# Shaping a minibinder against a YCII-related protein

Let us begin with an arginine. It sat on a strand of our target, a YCII-related domain-containing protein from Paenibacillaceae, and hydrogen-bonded to the backbone of a 92-residue minibinder. Every structure and binding effect here was computed, and none was measured.

The target sequence, possibly one domain of the protein: MKLFAVFLRNQNQEHAQEHLQAHIDYLSGLRAEGKVLANGRLLEGWGGIVLFRGSNLDEVLELVKQDPFVIHEVRSYEIFEWDAKWAPNVTIS

The starting binder: MSLREELLEALDDLEVMLRYARARGDEEMIKAVRADIVLRRAILADVDAGNEAKARQLYELLEDAGVFNFPEEKRRALAREARRAERERRRR

Folding the sequences together gives this model.
């Protein structure tokens, strides 16, 4: 399994309210399935980051495109395969 | 500070940022600031309608999801810059 850093940038976020709960539920489901390791807002603004675990870029891209915020153009995305170096006491199962 | 006071302070900052962006012709900044204004005005309308608990919940969910382009610290800094530039322009 490979790791992908996904940047979700605010785009037409004035429409976010309509899709907010669906977006939250979608990412929560992906975390529960182990496909998203973590996600969170950027404290400096402009959007958030999602860390994906997947077999390849095409798999992760399809999942990103199904995010309600992406479908409705509330956010755009950038995806980077990531060669993470973990601290010794971090456990990834 | 009440949610209403918090929203009004933020909107005051965003309005001066919008004027500054317009003066510079910064279309990307204009769009970004307008989006934050629209979202905060919607929350304020809920507060003014007496739905403060709903408004607080929505505000916290939007903030936690990272929907606002200008979180408090960044917004305040940009607003200070915009106010300074506006004062200098008016002295001419």
């Amino acid at each position: 399994m490979k790791l992908f850093a996904v940047f979700l940038r605010n785009q037409n976020q004035e429409h976010a309210q309509e899709h907010l709960q669906a977006h939250i539920d979608y990412l929560s489901g992906l975390r529960a399935e182990g496909k998203v390791l973590a996600n969170g807002r950027l404290l400096e603004g402009w959007g958030g980051i999602v860390l994906f675990r997947g077999s390849n870029l095409d798999e992760v891209l399809e999942l990103v495109k199904q995010d309600p915020f992406v479908i409705h153009e509330v956010r755009s995305y950038e995806i980077f395969e990531w060669d993470a170096k973990w601290a010794p006491n971090v456990t990834i199962s | 500070m009440s949610l209403r006071e918090e929203l009004l302070e933020a909107l005051d900052d965003l309005e001066v940022m919008l004027r500054y962006a317009r003066a510079r012709g910064d279309e990307e900044m204009i769009k970004a600031v307008r989006a934050d204004i629209v979202l905060r005005r919607a929350i304020l309308a809920d507060v003014d309608a007496g739905n403060e608990a709903k408004a607080r919940q929505l505000y916290e969910l939007l903030e936690d999801a990272g929907v606002f382009n200008f979180p408090e610290e960044k917004r305040r800094a940009l607003a200070r810059e915009a106010r300074r530039a506006e004062r200098e322009r008016r002295r001419r």

That arginine was the target's Arg75, and it met the binder where helix 3 gave way to a loop. Binder helices 2 and 3 lay against a helical stretch of the target, from Gln13 to Ile24. Each round modified the current lead, initially this starting design.

## Round 1: p.Ala35Arg and p.Glu63Ile

Binder Ala35, in helix 2, rested against the target's Gln13, while Glu63, in helix 3, made a backbone hydrogen bond to the target's Arg41. Replacing both was predicted to be strongly deleterious. No reliable bound arrangement emerged. Arginine may have crowded a snug spot, or the lost acid may have mattered.

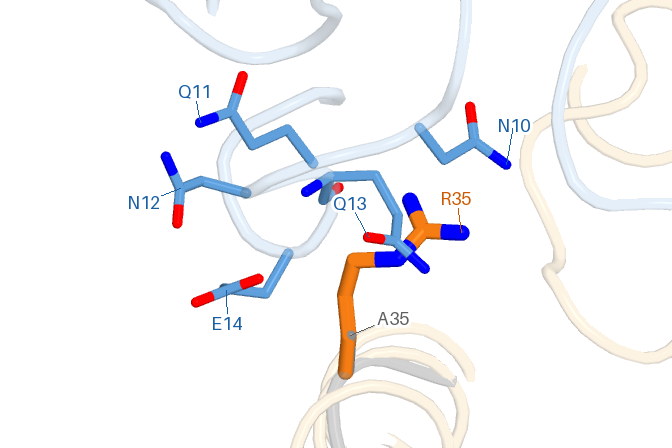
The p.Ala35Arg variant is overlaid on the earlier pose near target Asn10 to Glu14, with the old side chain gray, the new one orange and target residues blue. Here and below, any dashes link polar atoms that lie close in one sampled model; the text goes by what most predictions agree on, which may be fewer bonds.

## Round 2: p.Leu39Phe and p.Val67Ala

Leu39, in binder helix 2, lay against target Gln13 and Glu14. Val67, in the loop, touched target Gln13, Ala16 and Phe69, and its backbone bonded to Asn10. The pair came out far behind in the prediction, with no dependable pose. One side chain grew and another shrank, and their effects could not be separated.

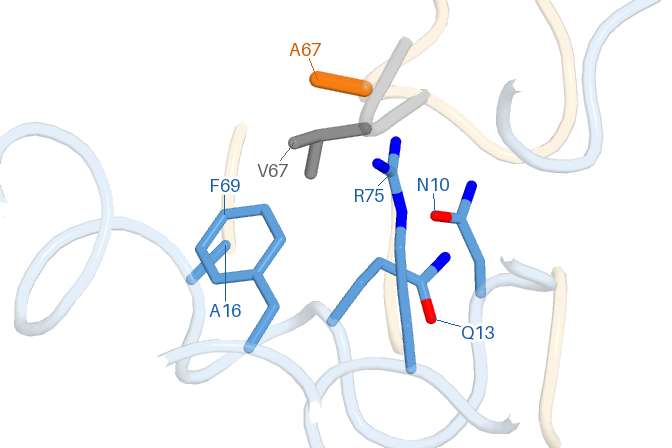
The p.Val67Ala variant is overlaid on the earlier pose beside target Asn10, Gln13, Ala16, Phe69 and Arg75.

## Round 3: p.Asn69His

The binder's loop residue Asn69 hydrogen-bonded to target Asn10 and leaned on Trp46. Histidine here underperformed badly in silico, leaving the docking uncertain. Its larger ring probably could not reproduce the amide's bonding geometry.

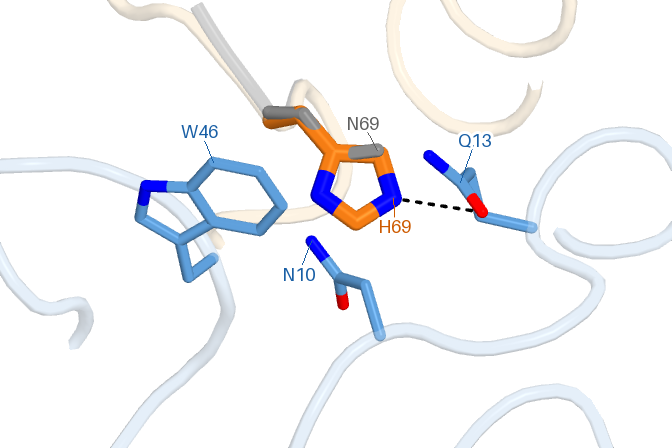
The p.Asn69His change is shown with target Asn10, Gln13 and Trp46.

## Round 4: p.Asp64Asn and p.Phe68Trp

Binder Asp64, in helix 3, only grazed target Arg41, and loop residue Phe68 brushed target Asn10, Gly45 and Trp46. The predicted effect was severely deleterious, and no convincing complex formed. Such light contacts did not explain the loss.

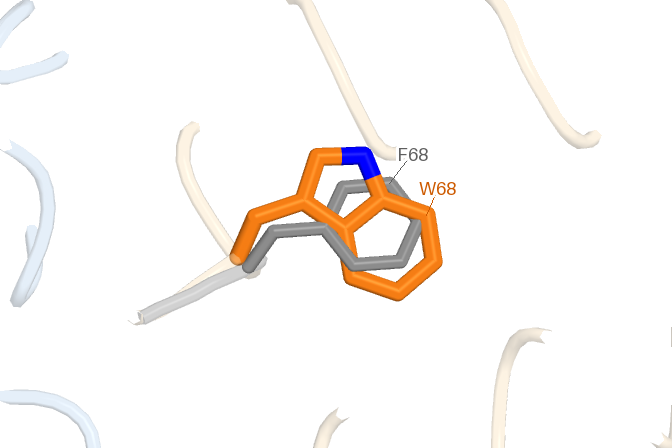
The p.Phe68Trp change is shown, with no target residue close enough to draw.

## Round 5: p.Leu61Ile and p.Asp64Asn

Leu61, in binder helix 3, skimmed target Leu20, Gln21 and Ile24, while Asp64 sat at the edge of Arg41. This variant fell far behind in the prediction and could not be placed reliably. Isoleucine suits helices less well than leucine, and asparagine removed a charge, but neither was tested alone.

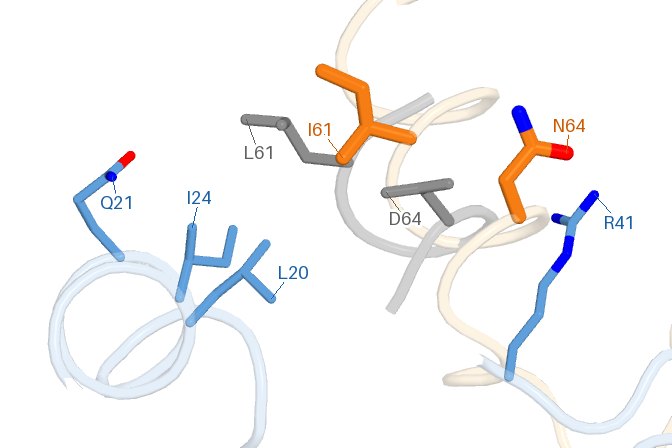
The p.Leu61Ile and p.Asp64Asn variant is overlaid on the earlier pose near target Leu20, Gln21, Ile24 and Arg41.

## Round 6: p.Ala65Asn

Ala65, at the end of binder helix 3, bonded to target Arg75 through its backbone. Asparagine was predicted to be beneficial, and this design became the current lead. Asn65 kept that bond and reached target Leu20 and Ile24, while binder Asn69 gained a hydrogen bond to Gln13. The longer side chain plausibly covered surface that alanine had left open.

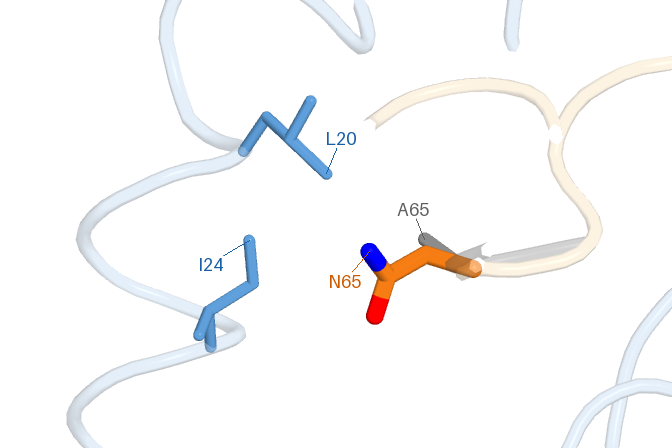
The p.Ala65Asn change is shown against target Leu20 and Ile24.

## Round 7: p.Ala32Ile and p.Asp64Met

Ala32, in binder helix 2, had touched target Trp46 in the starting model, and Asp64 grazed Arg41. Together, the changes underperformed the current lead in silico. Ile32 found no stable partner, Met64 stayed peripheral, and binder Leu39 and Asn69 lost their packing and hydrogen bond, respectively, with target Gln13. The added hydrophobic bulk apparently shifted the fit.

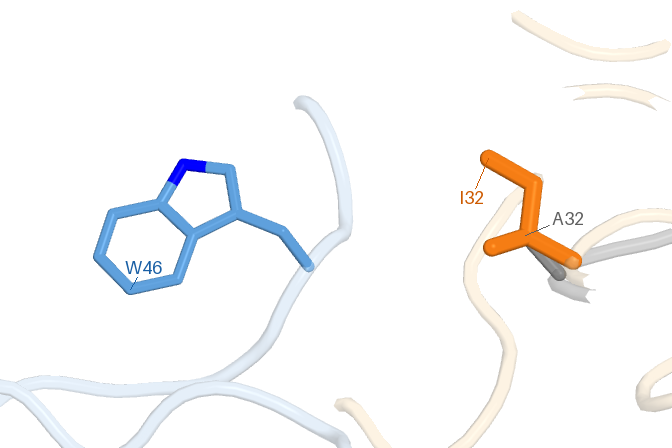
The p.Ala32Ile change is shown near target Trp46.

## Round 8: p.Leu39Phe and p.Gly66Tyr

Binder Leu39 covered target Gln13 and Glu14, and Gly66, opening the loop, made backbone hydrogen bonds to target Asn10 and Arg75. In the prediction, the aromatic pair came out far behind. No trustworthy pose remained. Glycine allows turns that other residues resist, so tyrosine may have distorted the loop, though Phe39 could also have contributed.

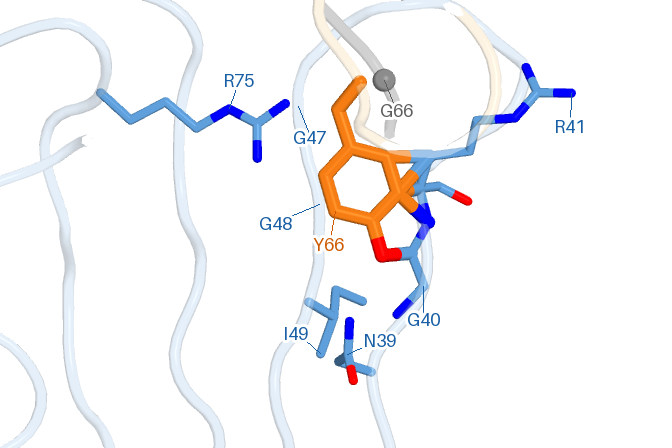
The p.Gly66Tyr change is shown among target Asn39 to Arg41, Gly47 to Ile49, and Arg75.

## Round 9: p.Pro71Ser

Pro71, in the binder loop, nestled against target Glu44 and Gly45. Serine was predicted to be deleterious. It still touched Glu44 and added a backbone-to-backbone hydrogen bond there, but lost Gly45. Proline's shape and rigidity seemed to be worth more than the new bond.

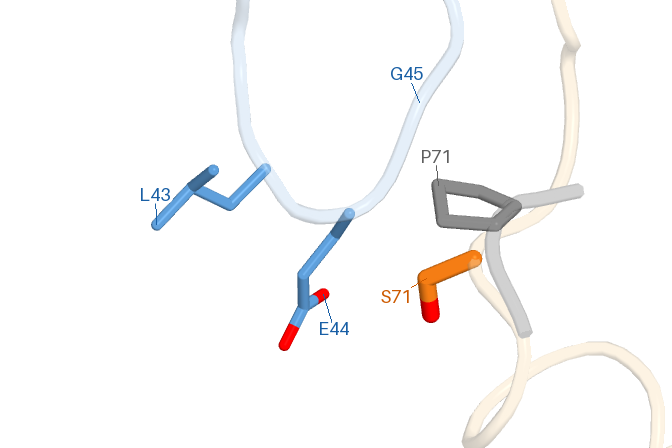
The p.Pro71Ser change is shown beside target Leu43, Glu44 and Gly45.

## Round 10: p.Val67Glu and p.Phe68Glu

Binder Val67 bonded to target Asn10 and touched Gln13, Ala16 and Phe69, while its neighbour Phe68 made only glancing contact. The double glutamate underperformed heavily in silico and lacked a credible pose. Placing charge against a partly nonpolar surface may have been costly.

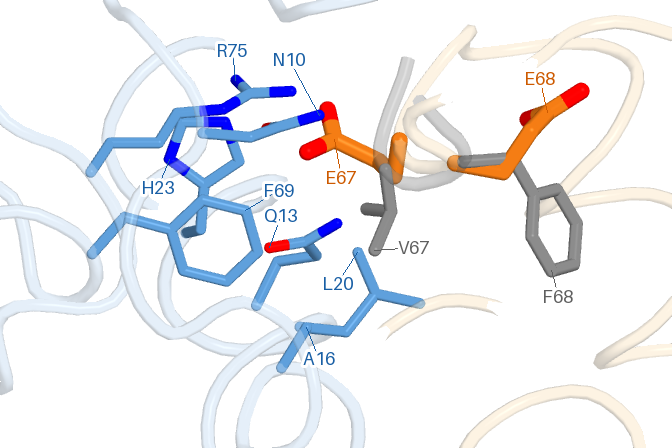
The p.Val67Glu and p.Phe68Glu variant is overlaid on the earlier pose near target Asn10, Gln13, Ala16, Leu20, His23, Phe69 and Arg75.

## Round 11: p.Arg40Tyr

Arg40, in binder helix 2, had no persistent contact with the target. Tyrosine was predicted to be neutral and was not kept. It too found no partner, which presumably explained the indifference.

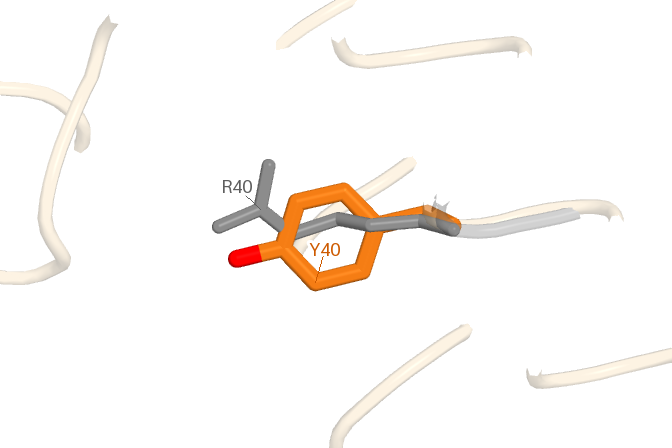
The p.Arg40Tyr change is shown, with no target residue within drawing range.

## Round 12: p.Leu61Phe and p.Glu63Ala

Binder Leu61 skimmed target Leu20, Gln21 and Ile24, and the Glu63 backbone bonded to Arg41. This combination came out behind in the prediction. Phe61 settled onto Leu20 and Ile24, and binder Asp64 took over the Arg41 bond as Ala63 drew away. However, binder Leu62 lost target Leu20, Val67 lost target Phe69, and binder Asn69 lost its bond to Gln13. Local gains seemed to come at the neighbours' expense.

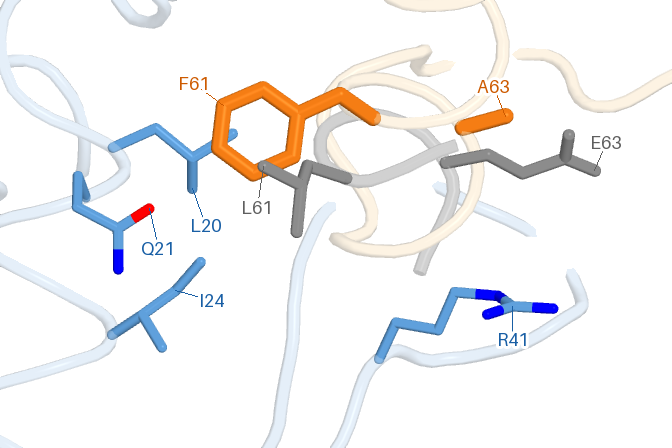
The p.Leu61Phe and p.Glu63Ala changes are shown with target Leu20, Gln21, Ile24 and Arg41.

## Round 13: p.Leu62Phe and p.Gly66Arg

Leu62, in binder helix 3, pressed on target Leu20, while Gly66 bonded to Asn10 and Arg75. Enlarging both was predicted to be highly deleterious, and the binder found no assured position. Either could have caused crowding, and the target's arginines may have repelled the new charge.

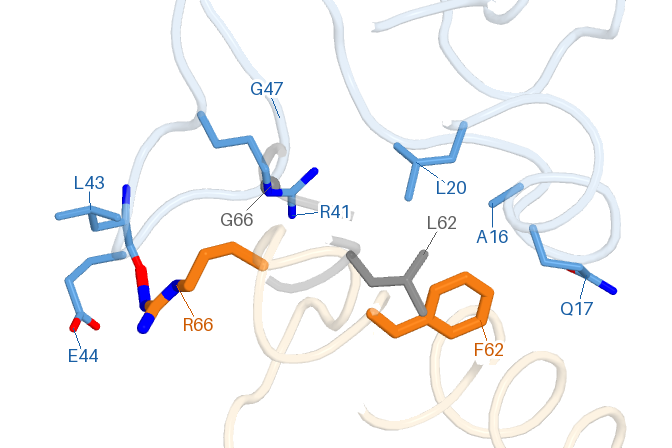
The p.Gly66Arg and p.Leu62Phe changes are shown near target Ala16, Gln17, Leu20, Arg41, Leu43, Glu44 and Gly47.

## Round 14: p.Ala35Gly and p.Gly66Asn

In the current lead, binder Ala35 touched target Glu14, and Gly66 held its bonds to Asn10 and Arg75. The variant greatly underperformed in silico, without a well-defined complex. Glycine may have loosened helix 2, or even asparagine may have been too large for the turn.

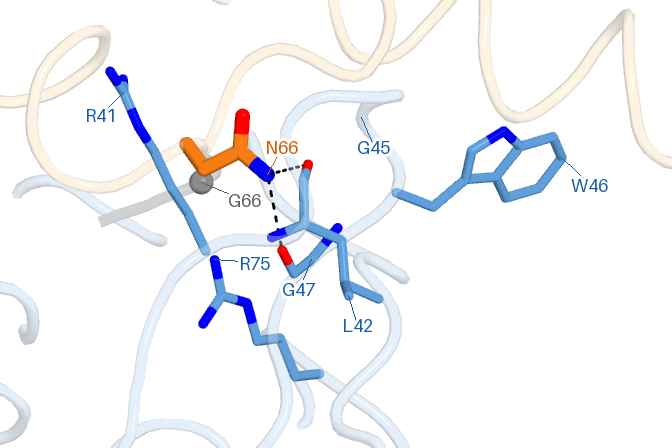
The p.Gly66Asn change is shown near target Arg41, Leu42, Gly45 to Gly47, and Arg75.

## Round 15: p.Leu58Thr and p.Val67Ala

Leu58, in binder helix 3, lay on target Gln17. Val67 still touched target Gln13, Ala16 and Phe69 and bonded to Asn10. The pair came out far ahead in the prediction and became the current lead.

Thr58 retained Gln17, while Ala67 traded valine's contacts for a backbone hydrogen bond to Gln13. Binder Asn69 lost its own Gln13 bond, but Leu62 spread onto target Ala16 and Gln17. Smaller side chains may have let helix 3 sit closer, though neither change could claim the credit alone. Ala67 had also appeared in round 2, alongside Phe39 and without Asn65 or Thr58, so context evidently mattered.

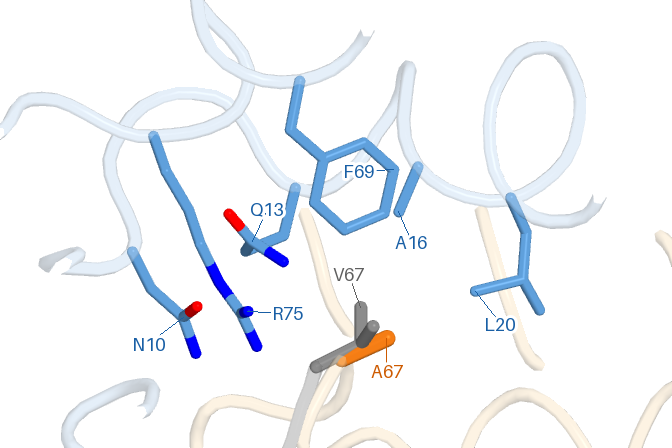
The p.Val67Ala change is shown with target Asn10, Gln13, Ala16, Leu20, Phe69 and Arg75.

## Round 16: p.Leu62Val

Binder Leu62 now spanned target Ala16, Gln17 and Leu20. Valine was predicted to be strongly deleterious. It reached only Leu20, and although binder Leu61 gained Ile24, Glu63 lost a salt bridge to target Arg41. The shorter side chain probably underfilled the space.

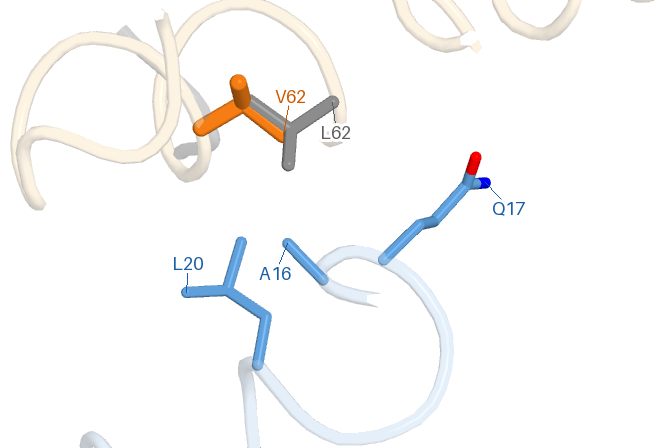
The p.Leu62Val change is shown facing target Ala16, Gln17 and Leu20.

## Round 17: p.Asp64Gly

Binder Asp64 remained on the fringe of target Arg41. Glycine came out level in the prediction and was not adopted. Its contact was equally faint, suggesting that the aspartate side chain contributed little in this design.

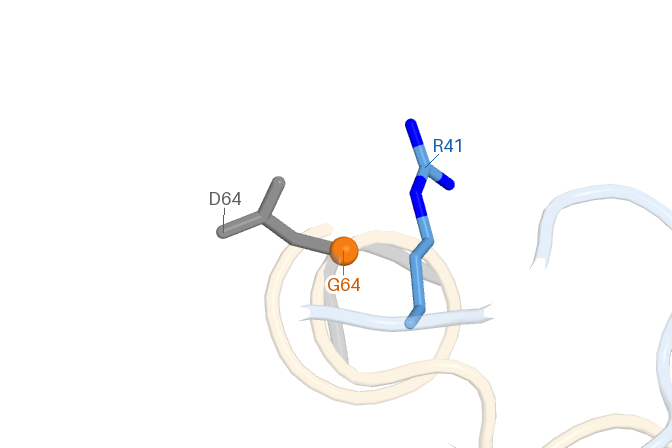
The p.Asp64Gly change is shown beside target Arg41.

## What the predictions favored

The best design came from round 15 and carried p.Leu58Thr, p.Ala65Asn and p.Val67Ala. It far outperformed the starting binder in silico, with a confidently modelled interface.

The final binder: MSLREELLEALDDLEVMLRYARARGDEEMIKAVRADIVLRRAILADVDAGNEAKARQTYELLEDNGAFNFPEEKRRALAREARRAERERRRR

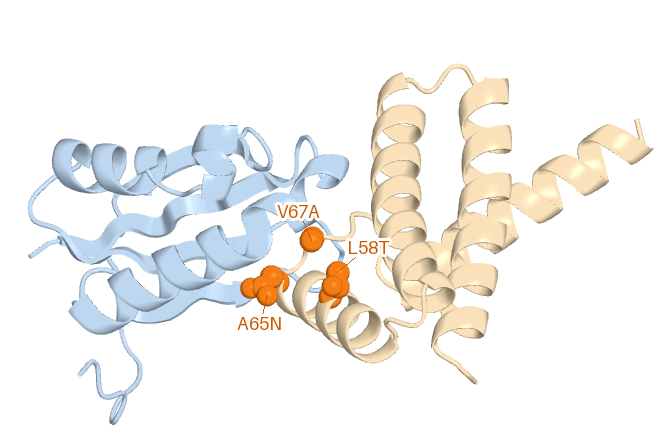
The final complex is shown with the target pale blue, the binder pale orange and side chains differing from the start as orange spheres.

Along the target helix, the predictions favored a close fit. Binder Leu62 needed its reach across Ala16, Gln17 and Leu20, with compact Thr58 on Gln17 and Asn65 over Leu20 and Ile24. Small Ala35 and aliphatic Val38 and Leu39 covered the target's Gln13 and Glu14 region.

Polar contacts completed the modelled interface. Binder Gly66 offered its backbone to target Asn10 and Arg75, Ala67 bonded to Gln13, the Asn69 amide met Asn10, and acidic Glu63 paired with Arg41. At the edges, binder Lys31 bonded to target Gln11 and Asn12, Lys74 bonded to Glu44, and rigid Pro71 rested on Glu44 and Gly45.

The predictions argued against shortening binder Leu62 or swapping Asn69 for histidine or Pro71 for serine. Less directly, since those changes came in pairs, they discouraged replacing Gly66, adding bulk at 35 or 39, and putting acids at 67 and 68. Overall, they favored modest side chains that let the binder's backbone approach the target, with a leucine to fill the space beside Leu20.